Side-chain requirements of a nanobody modelled against ClpS

ClpS is a bacterial adapter protein that delivers substrates to the ATP-dependent Clp protease. The site considered here was a largely helical surface, on which hydrophobic side chains lay among charged and polar ones.

Target sequence: MSNNILRQPQLQVETEELKRLRARLLPPYRVILYDDDYNEMNYVVFVLLHCINNLSQAEAERIMLTAHLTGSAIAAVCPKETAEFYQERLLSYGLTATIEPE

Starting binder, a 122-residue nanobody: QVQLVESGGGLVQPGGSLRLSCAASGFTISDYGMTWVRQAPGKGPEWIADILGDGVRNRDDSTKGRFTISRDNAKNTLYLQMTSLKPEDTALYYCTALDVYPDDSYEQNYYRGPGTQVTVSS

Co-folded model of the target and the binder:
């Protein structure tokens, strides 16, 4: 039975432990997009695609529609500095955005 | 499984009327945010109107007052009533469905139908 070998002290470091350490060093932040009455919906989709890395067209549409239908949407979850950067970019294109700890 | 199927498009003269239908299966449309969208060749999508719960919004100024979104929950069908049609209304019209019960965007369902063509011409 090799389960005792797998539970040796060297094997106590698990993926979950690494995840917890990363969250302490780089705590995740939410970038929150808010609905507005001033920007056309296809402009909002364009800005999301331009400002937030690695969004697909469908993901940007979903974020925009969620904000439109419910008042707000999470546009990204990322470390604080990246979230501040995304917020600044979204604001510079005339969208309303905040960040908050996850 | 999940399906959205639009119908009711076609060729119509300027000033005419059409009613588009979006029949849904595999989910209950009253639980979803439903939209009508149109897209003409070479142009970006235009979000015409949406309905969530008892809230109806028409965001597209060019169709405001002419197009009306509605739904029939018993038939699980979304409608777009179009009047005073103009050549610039020529486009592919499709519906979307968004699960607005988000779990931090995880597995939030977003469906789009294949669309129905509307052509407004003499």
């Amino acid at each position: 039975m090799s389960n005792n070998i797998l539970r040796q002290p060297q094997l106590q470091v698990e993926t979950e432990e690494l995840k917890r350490l990363r969250a302490r060093l780089l705590p995740p932040y939410r970038v929150i997009l808010y609905d507005d009455d001033y920007n056309e919906m296809n402009y909002v989709v364009f800005v999301l695609l331009h400002c937030i890395n690695n969004l697909s067209q469908a993901e940007a549409e979903r974020i925009m529609l969620t904000a439109h239908l419910t008042g707000s949407a999470i546009a990204a979850v990322c470390p604080k500095e990246t979230a501040e950067f995304y917020q600044e970019r979204l604001l510079s294109y005339g969208l309303t955005a905040t960040i908050e700890p996850e | 499984q999940v399906q959205l199927v639009e119908s009711g498009g076609g060729l119509v003269q300027p000033g005419g009327s059409l009613r588009l239908s979006c029949a849904a299966s595999g989910f209950t449309i009253s639980d979803y945010g439903m939209t009508w969208v149109r897209q003409a060749p070479g142009k970006g999508p235009e979000w015409i109107a949406d309905i969530l719960g008892d809230g109806v919004r028409n965001r597209d100024d060019s169709t405001k007052g002419r197009f009306t979104i509605s739904r029939d929950n018993a038939k699980n069908t979304l409608y777009l009533q179009m009047t005073s049609l103009k050549p610039e209304d020529t486009a592919l019209y499709y519906c979307t469905a968004l699960d607005v019960y988000p779990d931090d965007s995880y597995e939030q369902n977003y469906y789009r139908g294949p669309g129905t063509q509307v052509t407004v011409s003499s």

All structures and effects on binding were computed, and none was measured. Residues were numbered sequentially along each chain, without an antibody scheme. Each design was made from the running best, initially the starting nanobody.

Leu52Tyr + Arg59Glu was examined first. In the binder's CDR2, Leu52 rested on target Leu69, while Arg59 formed salt bridges with target Asp35 and Asp37, hydrogen-bonded to His68 and the Asp36 backbone, and lay against Met41. Predicted binding was greatly diminished, and no reliable complex emerged. Placing a carboxylate beside the target's aspartates was plausibly repulsive, although the tyrosine may have contributed.

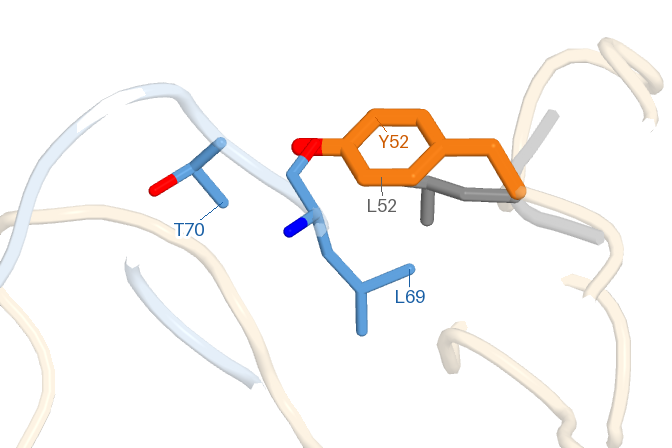
Leu52Tyr laid onto the earlier pose beside target Leu69 and Thr70, with the old side chain gray, the new one orange and target residues blue. These views use one predicted model apiece and draw its polar contacts as dashes; the text counts only contacts that most of the models share.

The binder was next modified through Arg59Trp + Asp104Met + Tyr110Trp. Besides Arg59, this replaced two CDR3 residues: Asp104, which had no steady partner, and Tyr110, which hydrogen-bonded to target Glu61 and touched Leu65. Predicted affinity fell sharply, and the binder could not be placed with confidence. The bulky indoles may have disrupted two sets of polar contacts at once.

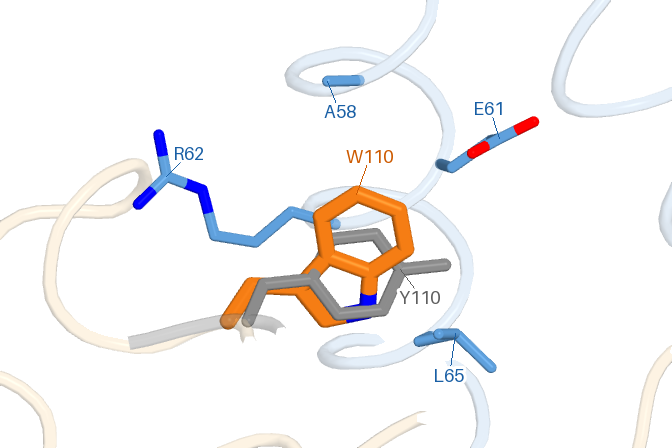
Tyr110Trp with target Ala58, Glu61, Arg62 and Leu65.

Ser105Tyr + Gln108Gly + Tyr110Gln altered Tyr110 together with Ser105, which grazed target Arg62 and Ile74, and Gln108, which hydrogen-bonded to target Arg62 and Thr66. Modelled binding worsened. Tyr105 settled against target Ile74 and the binder's Tyr106 gained a backbone hydrogen bond to target Arg62, but Gly108 and Gln110 made only marginal contact. The lost hydrogen bonds and packing probably outweighed the gains.

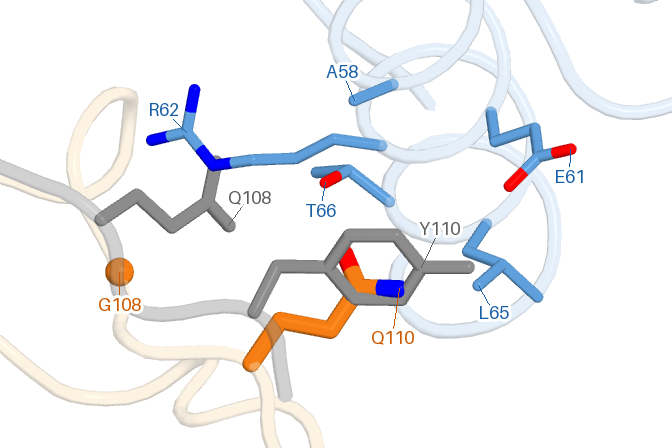
Tyr110Gln and Gln108Gly with target Glu61, Arg62, Leu65 and Thr66.

Gly53Arg changed a CDR2 residue with no persistent target contact. Set against the running best, the variant was a far weaker predicted binder and lacked a dependable pose. Contacts did not explain this, although the loop may have needed glycine's small size or backbone freedom.

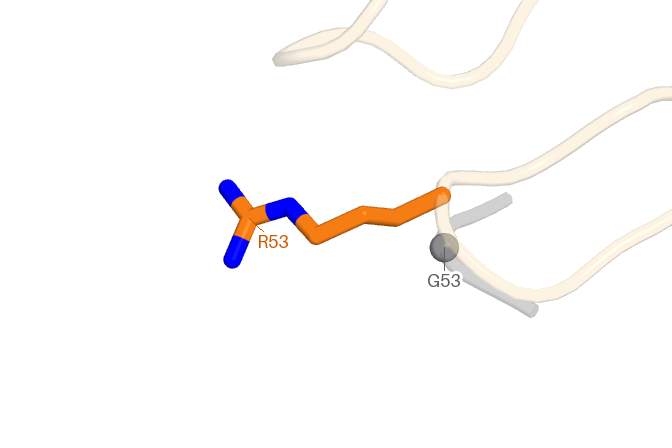
Gly53Arg, with no target residue near enough to be drawn.

Leu52Phe + Arg59Tyr put aromatic rings in place of the leucine on target Leu69 and the arginine between target His68 and the aspartates. In the model it looked like a much worse binder than the running best, with no well-defined complex. Tyrosine could not have kept the salt bridges, a likely cost that was not separable from the effect of Phe52.

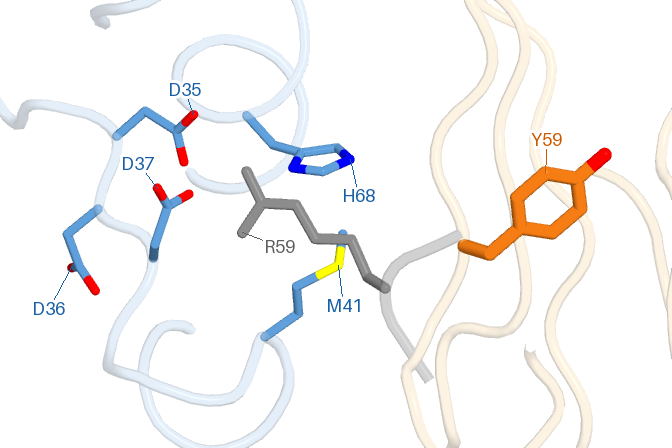
Arg59Tyr laid onto the earlier pose, with target Asp35, Asp36, Asp37, Met41 and His68.

Ser105Tyr + Gln108Gly replaced the serine near target Ile74 and the glutamine bonded to target Arg62 and Thr66. Placed in the running best, the pair shifted predicted binding very unfavorably and left the pose uncertain. Glycine may have both removed hydrogen bonds and loosened CDR3. Why the same pair had fared less badly alongside Tyr110Gln was unclear.

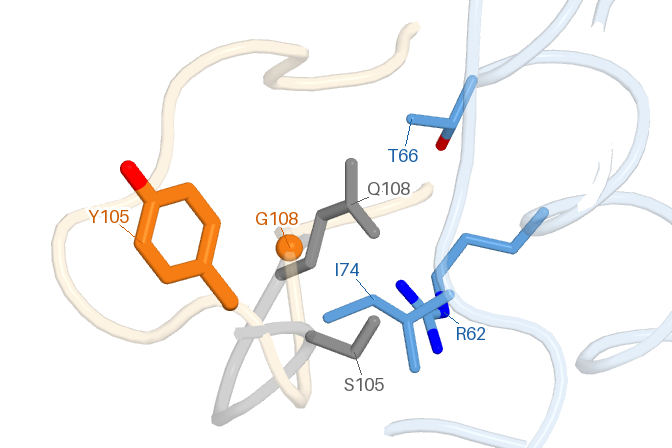
Gln108Gly and Ser105Tyr with target Arg62, Thr66 and Ile74.

Leu52Ile + Arg57Tyr was then examined. Leu52 contacted target Leu69, and Arg57 formed a salt bridge with target Asp35 and a hydrogen bond to the His68 backbone. Computed binding was severely diminished, and no trustworthy arrangement was found. Loss of the positive charge, altered branching at position 52, or both could have been responsible.

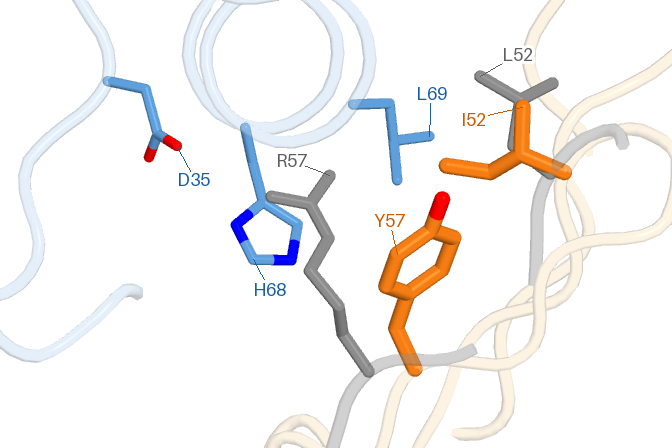
Arg57Tyr and Leu52Ile with target Asp35, His68 and Leu69.

Through Val100Glu, the binder was modified where CDR3 lay against target Leu69 and Thr70. Its expected affinity fell steeply, with no convincing pose. A charge was probably costly to bury against this largely nonpolar patch.

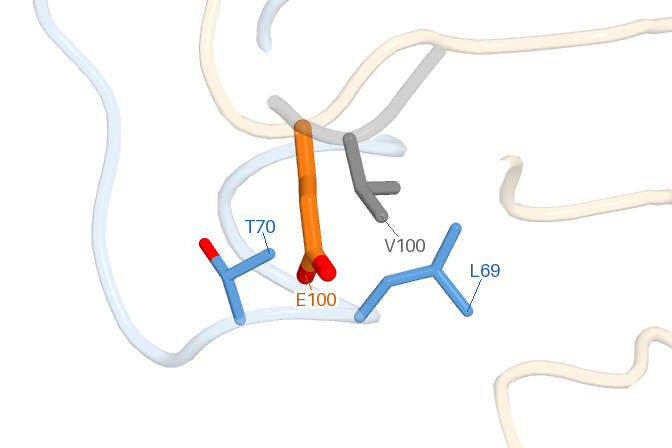
Val100Glu with target Leu69 and Thr70.

Leu52Thr changed only the leucine resting on target Leu69. Predicted binding worsened. Thr52 scarcely reached Leu69, suggesting that the position needed a longer side chain.

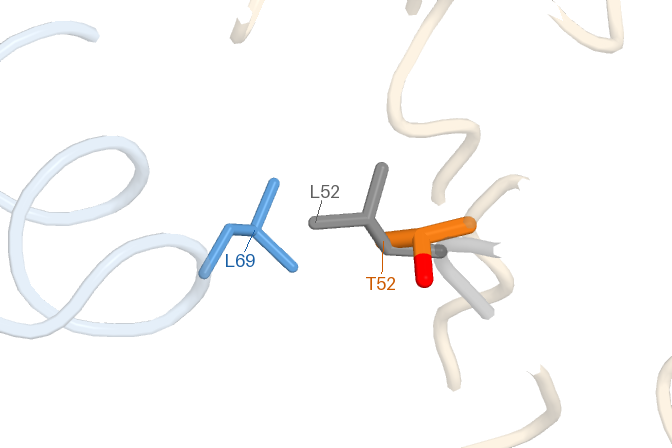
Leu52Thr with target Leu69.

Leu52Thr + Gln108Arg combined that mutation with replacement of the glutamine bonded to target Arg62 and Thr66. Against the running best, it was a far weaker binder in the calculation and could not be reliably positioned. Since the loss exceeded that from Leu52Thr alone, Arg108 appeared to add a penalty, perhaps through repulsion from target Arg62.

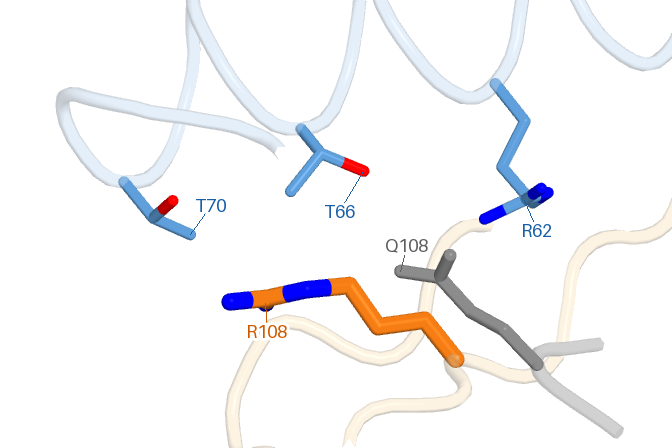
Gln108Arg with target Arg62, Thr66 and Thr70.

Leu52Gln + Gly55Thr + Leu98Ile involved the leucine on target Leu69, a CDR2 glycine without a steady partner, and a CDR3 leucine lying across target Arg62, Leu65 and Thr66. In the model this variant looked like a better binder, and it became the running best. Gln52 still reached target Leu69, consistent with a need for length, while Thr55 made no lasting contact. Ile98 kept target Arg62 and Leu65 but lost Thr66, and the binder's Gln108 lost its hydrogen bond to Arg62. These contacts did not explain the gain, and no single mutation could be credited.

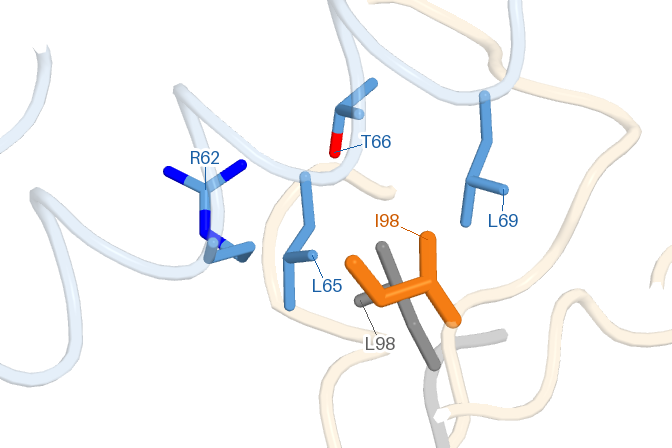
Leu98Ile with target Arg62, Leu65, Thr66 and Leu69.

Gln108Ala shortened a residue that now only brushed target Arg62. In the new running best, it shifted predicted binding strongly for the worse. Ala108 also brushed Arg62, and the binder's Ile98 gained contact with target Thr66, so the contacts offered little reason for so large a loss.

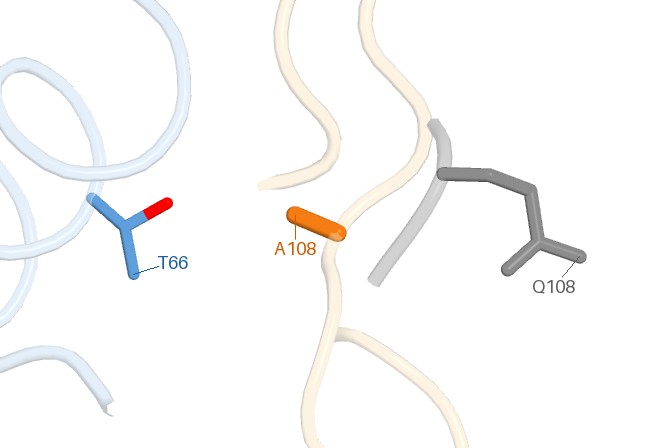
Gln108Ala with target Thr66, the old binder laid onto the new pose.

Gln108Gly was examined at the same lightly engaged position. Modelled binding was greatly diminished. Gly108 had no steady target contact, although the binder's Tyr106 gained a backbone hydrogen bond to target Arg62. Together with the alanine and arginine results, this suggested that a long, neutral, polar side chain suited the position, possibly also by supporting the shape of CDR3.

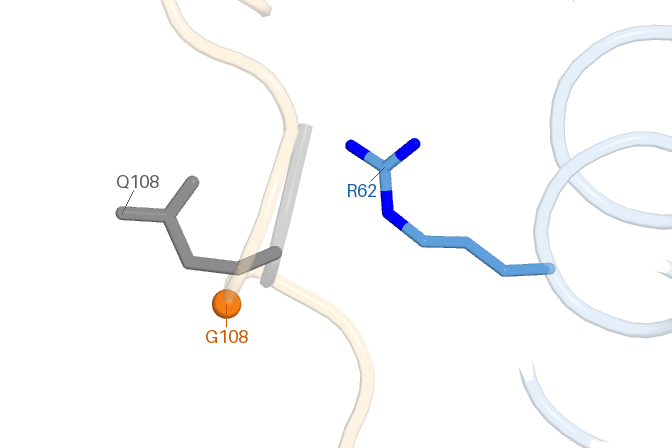
Gln108Gly with target Arg62.

The binder was then modified through Arg59His + Pro102Ser + Glu107Trp. In the running best, Arg59 touched target Met41 and His68 and hydrogen-bonded to the latter, but no longer showed its salt bridges. Pro102 had no stable partner, and Glu107 skimmed target Arg62. Predicted affinity fell. All three replacements reproduced the earlier contact pattern, and the binder's Ile98 additionally met target Leu69, leaving the decline unexplained. Altered charge or the loss of proline's rigidity may have mattered.

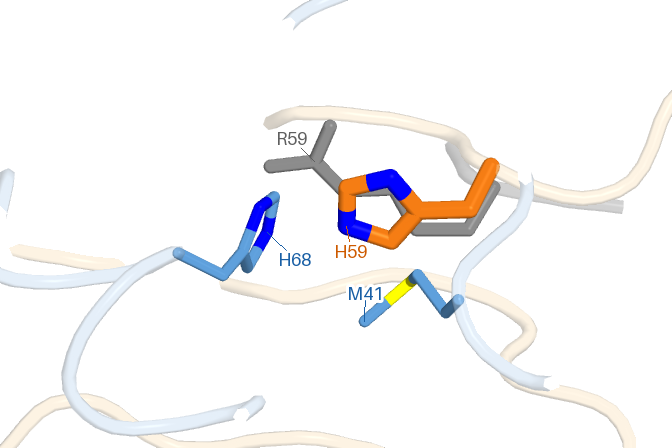
Arg59His with target Met41 and His68.

Ile98Leu + Ser105Glu reverted the isoleucine lying on target Arg62 and Leu65 and replaced a serine that by now had no steady contact. Computed binding improved, and both mutations were carried forward. Leu98 regained target Thr66, while Glu105 formed a salt bridge with target Arg30 and leaned on Ile74. The binder's Tyr106 gained hydrogen bonds to target Arg30 and Glu102, and its Gln108 recovered the bond to target Arg62. The new charge pair plausibly anchored CDR3 on the target's strands, although its share could not be separated from the reversion.

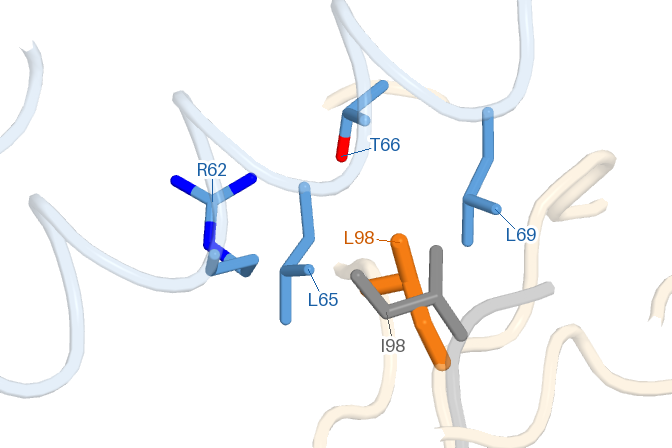
Ile98Leu with target Arg62, Leu65, Thr66 and Leu69.

Gly33Ala added a methyl group to a CDR1 residue in glancing contact with target Leu69. Set against the running best, the variant was a stronger predicted binder and was retained. Ala33 still only grazed Leu69, but in the binder's framework Val37 and Pro45 gained contact with target Met41, and Gln39 hydrogen-bonded to target Gln57. Binder residues Trp47, Asp50 and Arg59 lost their packing with target Glu61, Leu69 and Met41, respectively. The benefit was therefore probably indirect, arising from a small reseating of the nanobody.

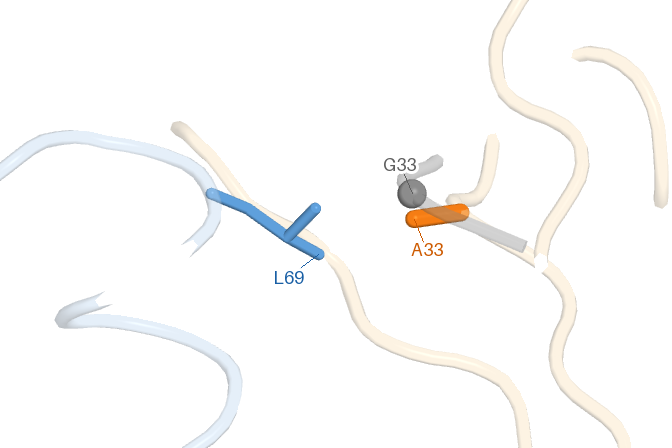
Gly33Ala with target Leu69.

This design was the best overall. It differed from the start by Gly33Ala + Leu52Gln + Gly55Thr + Ser105Glu and was predicted to bind far better, with a confidently modelled interface.

Final sequence: QVQLVESGGGLVQPGGSLRLSCAASGFTISDYAMTWVRQAPGKGPEWIADIQGDTVRNRDDSTKGRFTISRDNAKNTLYLQMTSLKPEDTALYYCTALDVYPDDEYEQNYYRGPGTQVTVSS

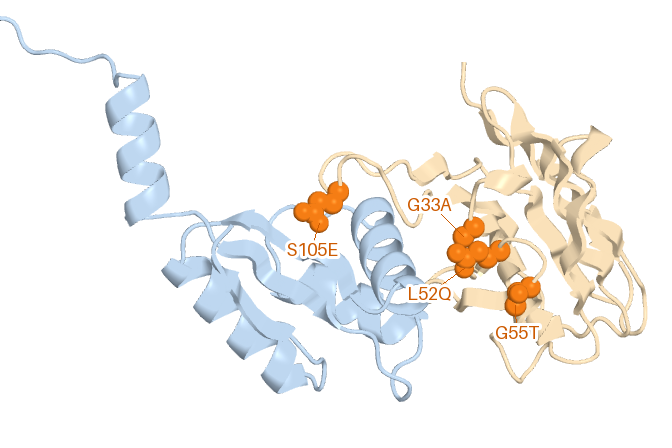
The final complex, with the target pale blue, the binder pale orange and the side chains that differ from the start as orange spheres.

Taken together, the predictions favored a binder that covered the target's Met41, Leu65 and Leu69 with nonpolar side chains, supplied by framework Val37, Pro45 and Trp47 and by CDR3 Leu98 and Val100. Around these they favored matched polar partners: glutamine at 108 for target Arg62 and Thr66, glutamate at 105 and tyrosine at 106 for target Arg30, and arginine at 59 for target His68. The binder's Tyr94, Tyr110 and Arg112 converged on target Glu61. The framework roles rested on modelled contacts alone, since those positions were never mutated.

Alanine was preferred to glycine at binder position 33, and position 52 appeared to need the reach of leucine or glutamine. The predictions disfavored glutamate at 100, arginine at 53, threonine at 52, and a short or positively charged residue at 108. Designs replacing the binder's Arg57, Arg59 or Tyr110 also fared worse, though always in combination with other mutations, so the case for keeping each was less direct.